The surface at stake is one face of a small helical protein, the N-terminal domain of a bacteriophage CI repressor, from the family of proteins that keep a phage dormant by silencing its genes. The binder, a minibinder of 69 residues, covers this face with two helices. They lie over a mostly greasy strip of leucines, alanines and a valine, edged by charged residues and a loop with exposed backbone. Every structure and every binding outcome below is a model's prediction, not a laboratory measurement.

Target sequence: MSNTSLVSVLHRLKELTGTSSDSALAKELGVSPQTLSSWKVRESIPYAFCIEAANRHSVSLDWLLLGIGSPARTAQAGPANAAQELLDLVQGLAPADLQALRIQIVDRLRLQELERRLEQLSAAVHSA

Starting binder sequence: SDDDREKLEILTAIMDDLFALYRAMTGDGDVSPLEVLEFLIDFVEEFAARRRRRRRRDRDRDRDRDRDR

This is the structural model for those sequences.
């Protein structure tokens, strides 16, 4: 079983929150059991809920999402500061603003990927 | 609150897209959460700045129309 699989992430979330069932975990995360069940069906990692939980419990996001290292945060609080900063910025936005932001992010990253592919193709032509 | 939960669900969708794209770009299965967080922070700040510039231009345009009358 992969350390980055949804099952592994949910296991670490249960460990982090002190819960032992999906129902208890859903309540702790503030979501319906149907929402948690949909994550399991789609194998969709609840990234933002993980960030919020990791921030609340002062645990390493690398450990929670990737299974790397230990639960304890390092003395350097870089990921914790970034997580809190993101959550603060998002608090100042409405849900509609986040939907608009999502569309713009997808467009930006598609453009970046196309530019990367064009650079790779150009380099391959020149090296041939 | 319901708004807070809804925002976390949308943010999760955004982060899912980002992790998938970063994995494709790096060819590695392990993408740093810090790198994703830093990108999002920069993007949200840029988004807010563009909205402030748009609102300022709209206000200036309205003022110019009123002045012409």
């Amino acid at each position: 079983m992969s350390n980055t699989s949804l099952v592994s992430v949910l296991h670490r979330l249960k460990e982090l929150t002190g819960t032992s069932s999906d129902s208890a975990l859903a309540k702790e995360l503030g979501v319906s059991p149907q929402t948690l069940s949909s994550w399991k069906v789609r194998e969709s990692i609840p990234y933002a809920f993980c960030i919020e939980a990791a921030n609340r419990h002062s645990v390493s996001l690398d450990w929670l999402l990737l299974g790397i290292g230990s639960p304890a945060r390092t003395a350097q609080a870089g990921p914790a500061n970034a997580a809190q900063e993101l959550l603060d910025l998002v608090q100042g936005l409405a849900p509609a603003d986040l939907q608009a932001l999502r569309i713009q992010i997808v467009d930006r990253l598609r453009l970046q990927e196309l530019e990367r592919r064009l650079e790779q193709l150009s380099a391959a032509v020149h090296s041939a | 609150s319901d708004d807070d939960r809804e925002k976390l669900e949308i943010l999760t969708a955004i982060m899912d897209d980002l992790f998938a794209l970063y994995r494709a770009m790096t060819g590695d299965g392990d993408v740093s959460p810090l790198e994703v967080l830093e990108f999002l922070i920069d993007f949200v700040e840029e988004f807010a700045a563009r909205r402030r510039r748009r609102r300022r231009r709209d206000r200036d345009r309205d003022r110019d129309r009123d002045r012409d009358r």

In the starting design, binder helix 1 places L8 on the target's A48, F49 and E52, and L11 on A48, L86 and V90. The K7 side chain hydrogen-bonds to the backbone of V90, Q91 and L93, and D17 forms a salt bridge with R102. On binder helix 2, I41 covers A82, E85, L86 and L89, while F43 and F47 reach L101 and Q104. R51 pairs with D97. Each variant below changes the running best, which at first is this design.

### Variant 1: R5L + L11F

This variant is predicted to bind more weakly than the running best, so neither substitution is kept. R5 rests on the target's V31; L5 only grazes T35. F11 still reaches L86 and V90 and adds Y47 and L87, but gives up A48. Nearby, K7 loses its hydrogen bond to the V90 backbone. The larger ring at position 11 may disturb its neighbors, though the two substitutions can't be separated.

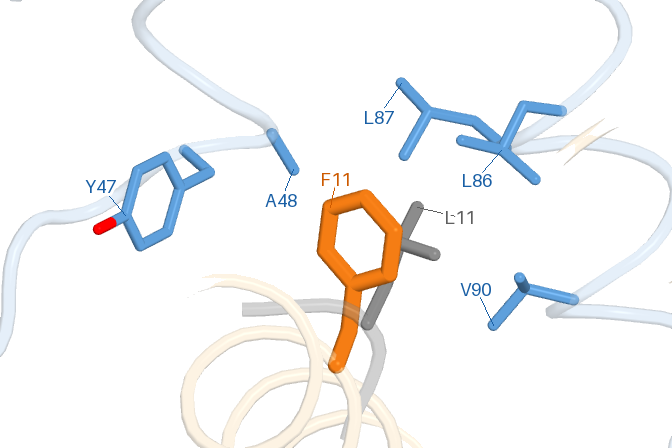
L11F beside target residues Y47, A48, L86, L87 and V90, with the old side chain in gray, the new one in orange and the target in blue. Throughout, dashed lines are the polar contacts of just the one model drawn; some don't hold up in repeat predictions, and the text doesn't count them.

### Variant 2: A13P + F19A + R50G

Predicted affinity decreases greatly, and the running best stands. P13 touches R102, which A13 hardly meets, but A19 loses most of F19's contact with Y47, and G50 has no side chain to replace R50's hydrogen bond to Q104. The binder also shifts on the target. Proline fits poorly inside a helix, so it is one likely culprit among three.

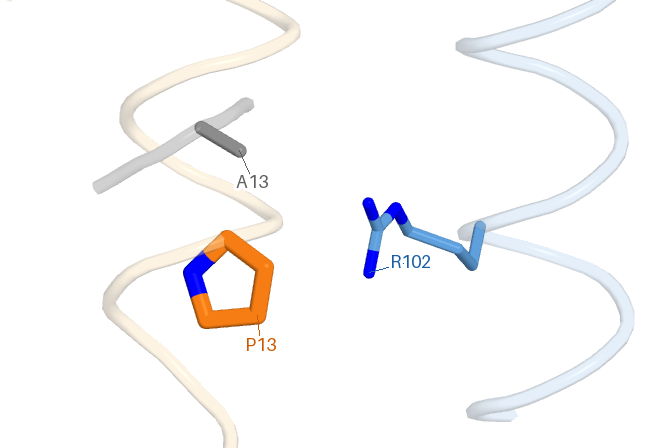
A13P beside target residue R102.

### Variant 3: D16F + F43L

The model expects essentially no change in affinity, and the running best is retained. F16 leaves Y47 for a slight contact with S44. L43 keeps only I105 from a set that included L101, Q104 and R108. Elsewhere, binder residues L11 and I14 gain contact with L98, which may offset the smaller side chain at position 43.

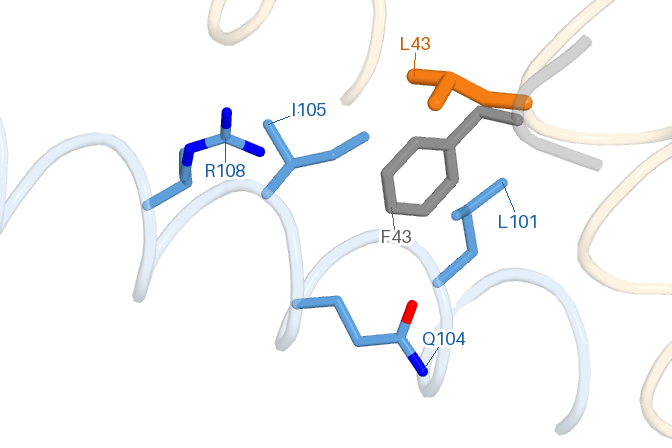
F43L beside target residues L101, Q104, I105 and R108.

### Variant 4: R5H + L18I + F43V

This one is about as likely to bind as the running best, by the model, and isn't carried forward. H5 exchanges V31 for G30 and F49, with a side-chain hydrogen bond to the G30 backbone. I18 keeps L18's contacts with I105 and L109. V43 loses Q104 but holds L101, I105 and R108, perhaps because a small greasy side chain is still enough there.

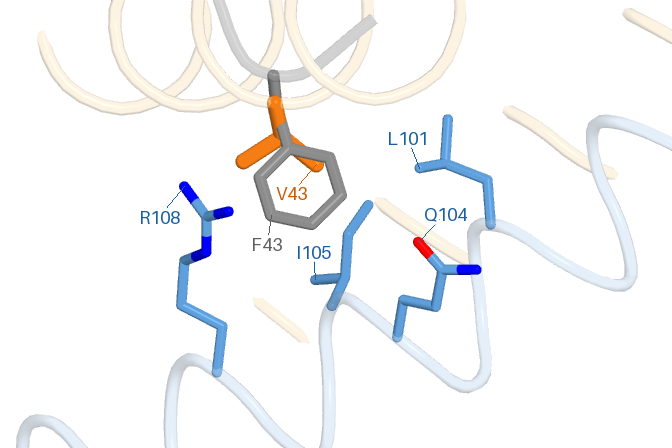
F43V beside target residues L101, Q104, I105 and R108.

### Variant 5: T12N + F43Y

Predicted affinity stays about level, so the running best remains. T12 touches P46 and hydrogen-bonds to the A48 backbone. N12 keeps both, reaches A48 and F49 as well, and adds a hydrogen bond to the Y47 backbone. Y43 preserves all of F43's contacts and gains a hydrogen bond to the Q104 backbone. R5 lets go of V31, but the contacts don't really explain why these additions bring no expected benefit.

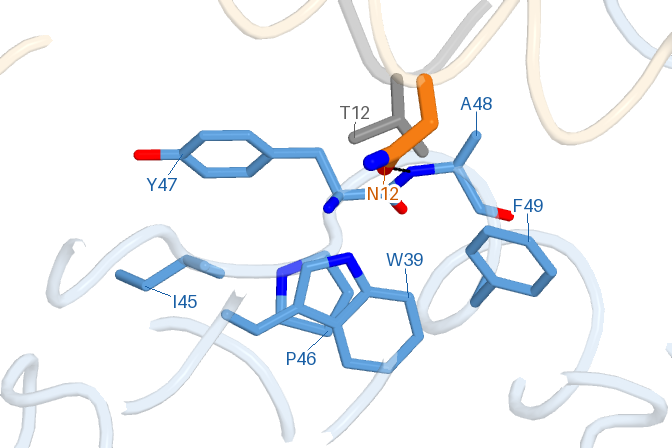
T12N beside target residues W39, I45, P46, Y47, A48 and F49.

### Variant 6: D16L + L37A + R51E

The combination is expected to hurt badly, and none of it is kept. L16 moves from Y47 to S44 and I45. A37 retains A82 but loses A83. E51 puts a negative charge near the target's D97, where R51 has a salt bridge. That repulsion is a plausible part of the loss, but the whole binder also shifts, so the blame stays shared.

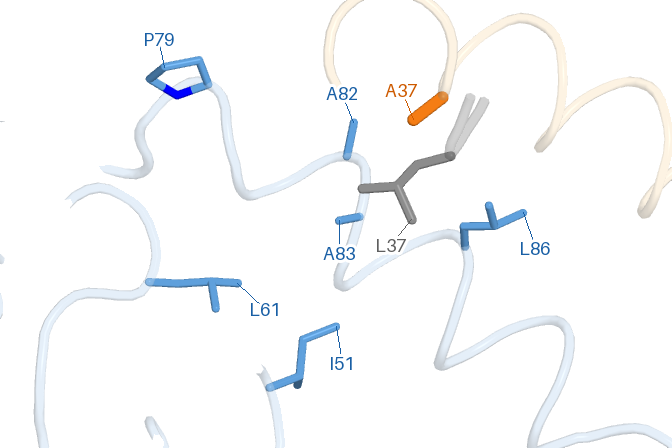
L37A beside target residues I51, L61, P79, A82, A83 and L86.

### Variant 7: E6M + L21I + L37G

This variant is less likely to bind, by the model, and the running best holds. M6 drops E6's contact with P95. I21 keeps L109 and adds R108. G37, with no side chain, nearly abandons A82 and A83, a likely cost on a greasy patch. The binder also settles in a shifted position, with K7 losing its grip on V90.

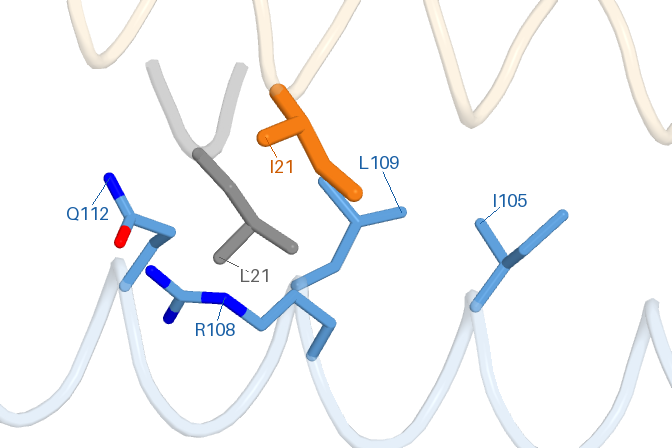
L21I beside target residues I105, R108, L109 and Q112, with the old binder laid onto the new pose.

### Variant 8: K7I + I41V + F47I

The model expects these substitutions to reduce affinity sharply, and they are dropped. It doesn't settle on a trustworthy arrangement, so the new contacts can't be read. What is at risk is clear from the running best: K7's backbone hydrogen bonds, I41's cover over A82, E85, L86 and L89, and F47's contacts with D97, A100, L101 and Q104. Isoleucine can't form K7's hydrogen bonds, which may contribute.

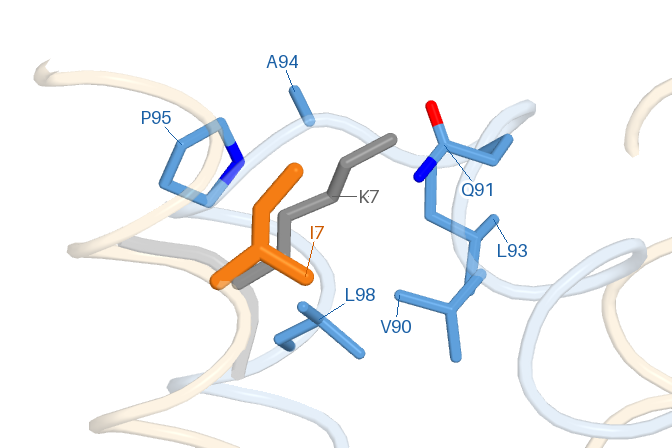
K7I beside target residues V90, Q91, L93, A94, P95 and L98.

### Variant 9: T12I + F39L

A much weaker binder is predicted here, and the running best survives. I12 has no steady contact with the target, losing both P46 and the hydrogen bond to the A48 backbone. L39 likewise loses L109. An isoleucine side chain can't hydrogen-bond, which probably matters beside exposed backbone, although F39L may share the blame.

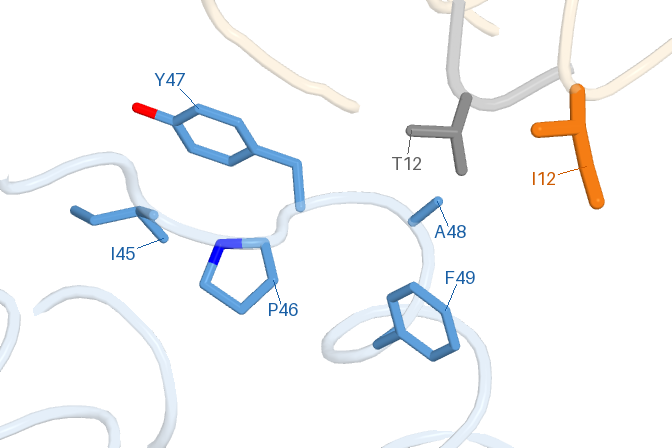
T12I beside target residues I45, P46, Y47, A48 and F49.

### Variant 10: D17L + F43Y + F47V

Predicted affinity falls steeply, and nothing carries forward. Again the modeled arrangement is too uncertain to give new contacts. In the running best, D17 pairs with R102, F43 covers L101, Q104, I105 and R108, and F47 spans D97 to Q104. Leucine can't replace the lost negative charge, and valine is much smaller than phenylalanine; either could contribute.

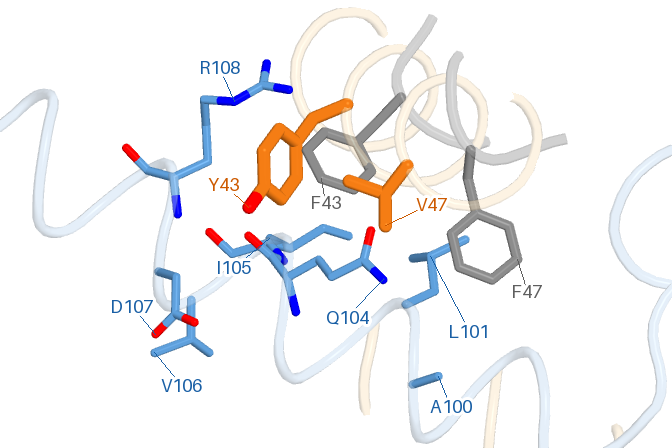
F43Y and F47V beside target residues A100, L101, Q104, I105, V106, D107 and R108, with the variant laid onto the earlier design's pose.

### Variant 11: L11A + D17F + E45D

The model predicts weaker binding, so the running best is unchanged. A11 gives up A48, L86 and V90 and touches Q91 instead. F17 covers R102, I105 and V106 but has no charge to pair with R102. D45 hardly reaches L89. The binder shifts too, and the lost salt bridge is one possible reason among several.

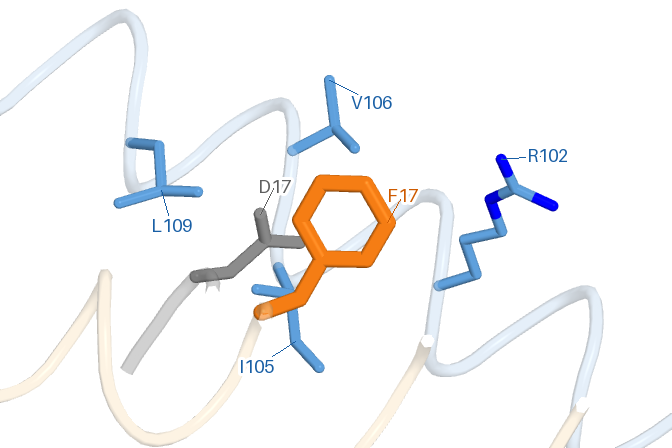
D17F beside target residues R102, I105, V106 and L109, with the old binder laid onto the new pose.

### Variant 12: I10L + A13E + D28R

This variant is predicted to bind more tightly, and all three substitutions enter the running best. L10 keeps I10's contacts with P95, L98 and Q99. E13 forms a salt bridge with R102, where A13 has only a faint contact. R28, like D28, has no steady contact. The new pairing of opposite charges is the most visible candidate for the gain, though no variant isolates it.

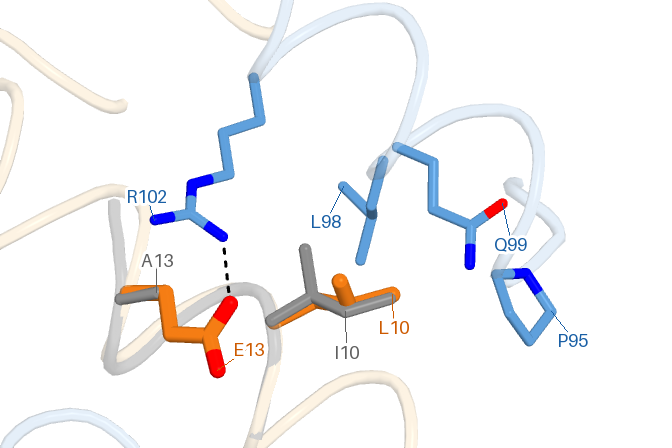
I10L and A13E beside target residues P95, L98, Q99 and R102.

### Variant 13: E13D + I14V + F19I

Set against the new running best, this variant is far less likely to bind, by the model, and is left behind. D13 still touches R102 but loses the salt bridge. V14 keeps R102 and gives up L98, while I19 stays on Y47. Aspartate has the same charge as glutamate on a shorter side chain, which may explain the lost pairing. K7 also loses its hydrogen bond to the V90 backbone.

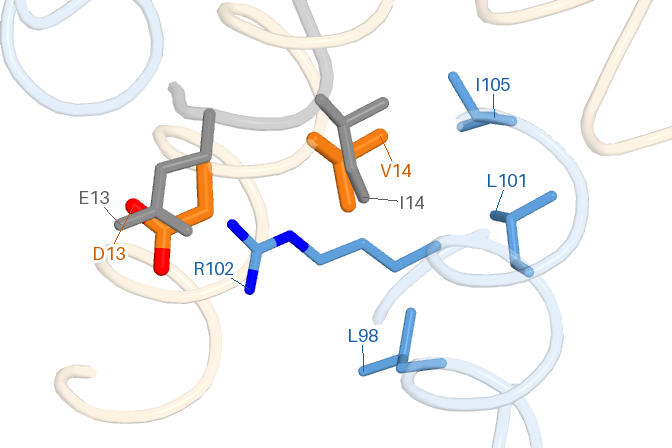
I14V and E13D beside target residues L98, L101, R102 and I105.

### Variant 14: L8R + F43Y + E45R

A large drop in affinity is expected, and the running best stays in place. R8 keeps F49 but loses A48 and E52. Y43 exchanges L101 and I105 for a hydrogen bond to Q104. R45 turns an uneasy closeness of like charges into a salt bridge with E85, yet the set still fares badly. Putting a charge where L8 covers greasy residues is a plausible cost.

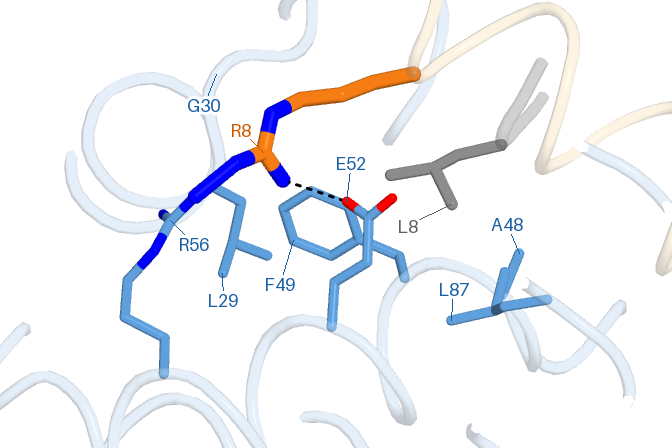
L8R beside target residues L29, G30, A48, F49, E52, R56 and L87.

### Variant 15: L11A + T12N

The pair is expected to enhance affinity, and both substitutions join the running best. A11 trades A48, V90 and L98 for Q91. N12 touches P46, A48 and F49 and hydrogen-bonds to the backbone of Y47 and A48. Meanwhile M15 gains L86 and L87, and I14 gains V90. The smaller alanine may make room for those neighbors, but the benefit belongs to the pair.

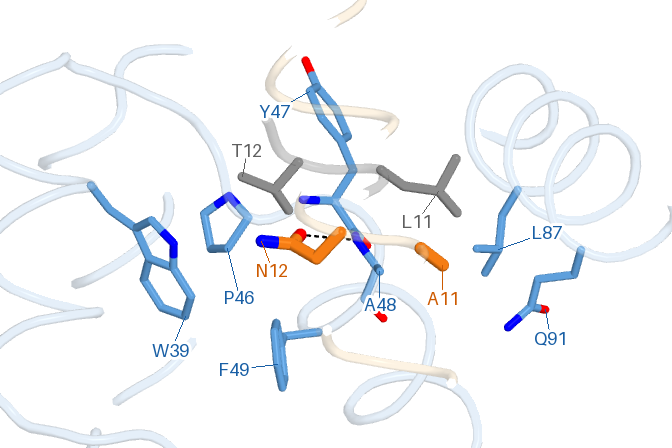
T12N and L11A beside target residues W39, P46, Y47, A48, F49, L87 and Q91.

### Variant 16: K7R + A24I

Predicted affinity is practically unchanged, and the running best is kept as it was. In this background K7 has only a faint contact with Q91, and R7 has none that is steady. I24 holds A24's contact with Q112 and adds L109. With so little at stake at position 7, a flat result is unsurprising.

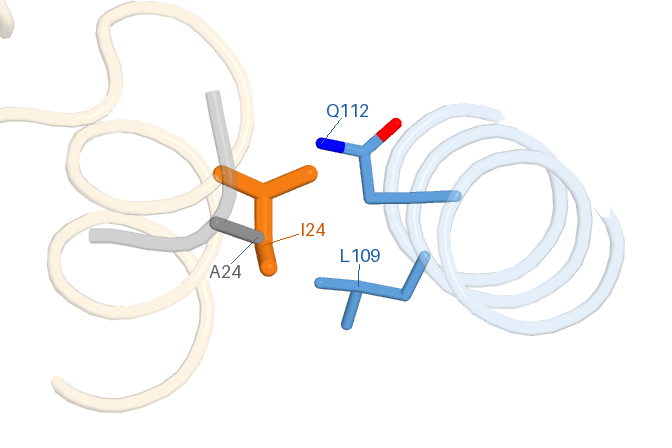
A24I beside target residues L109 and Q112.

### Variant 17: A24I + F43Y

This variant is predicted to bind far more weakly, and the running best is not replaced. I24 again touches L109 and Q112. Y43 gains a hydrogen bond to Q104, where F43 has only slight contacts. Since A24I comes through unharmed beside K7R, suspicion leans toward F43Y, but the contacts don't show why it should cost so much.

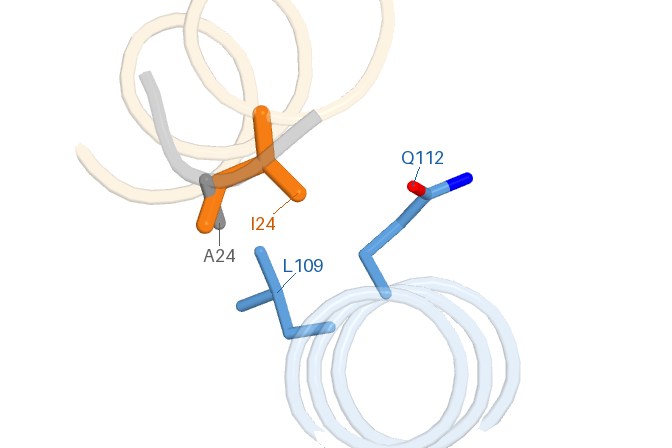
A24I beside target residues L109 and Q112, here in the variant that also carries F43Y.

### The final design

Final binder sequence: SDDDREKLELANEIMDDLFALYRAMTGRGDVSPLEVLEFLIDFVEEFAARRRRRRRRDRDRDRDRDRDR

The best design overall is the one reached with L11A + T12N, which also carries I10L, A13E and D28R. It is predicted to bind far more tightly than the starting design. E13 pairs with R102, N12 holds the loop backbone at Y47 and A48, and R51 and R55 both pair with D97.

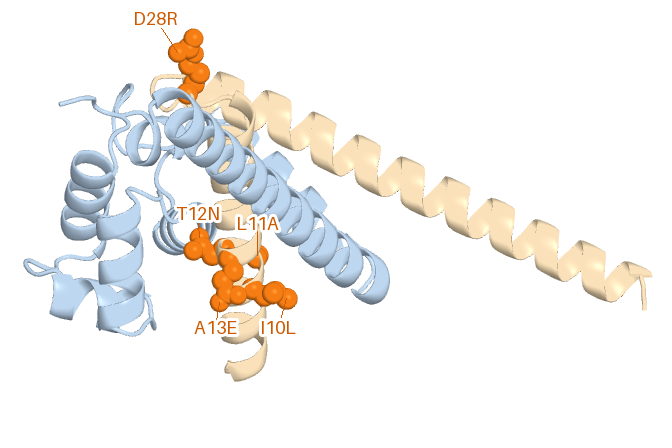
The whole final complex, with the target in pale blue, the binder in pale orange and the side chains that differ from the start as orange spheres.

### What this target wants from a binder

The predictions favor a greasy center with well-matched charges around it. L8, I41 and F47 carry much of that center, alongside L37 over A82 and A83. Every variant that shrinks L37 or F47, or puts a charge at position 8, is predicted to lose, though always with other substitutions present.

Near the loop, position 12 favors a small polar side chain that can hydrogen-bond to backbone. Asparagine is neutral in one pairing and part of a gain in another, while isoleucine appears in a steep loss. Alanine at position 11 is favored only alongside N12; with D17F and E45D it belongs to a losing set.

The target's R102 favors a negative partner: glutamate at position 13 looks better than aspartate, and replacing D17 with a greasy residue accompanies losses. D97 favors a positive one, such as R51.

Position 43 is subtler. Leucine and valine are tolerated in the early background, while tyrosine is neutral once and otherwise sits in large losses. Best avoided, by these predictions, are proline within helix 1, negative charge near D97, and trimming the large side chains over the greasy strip.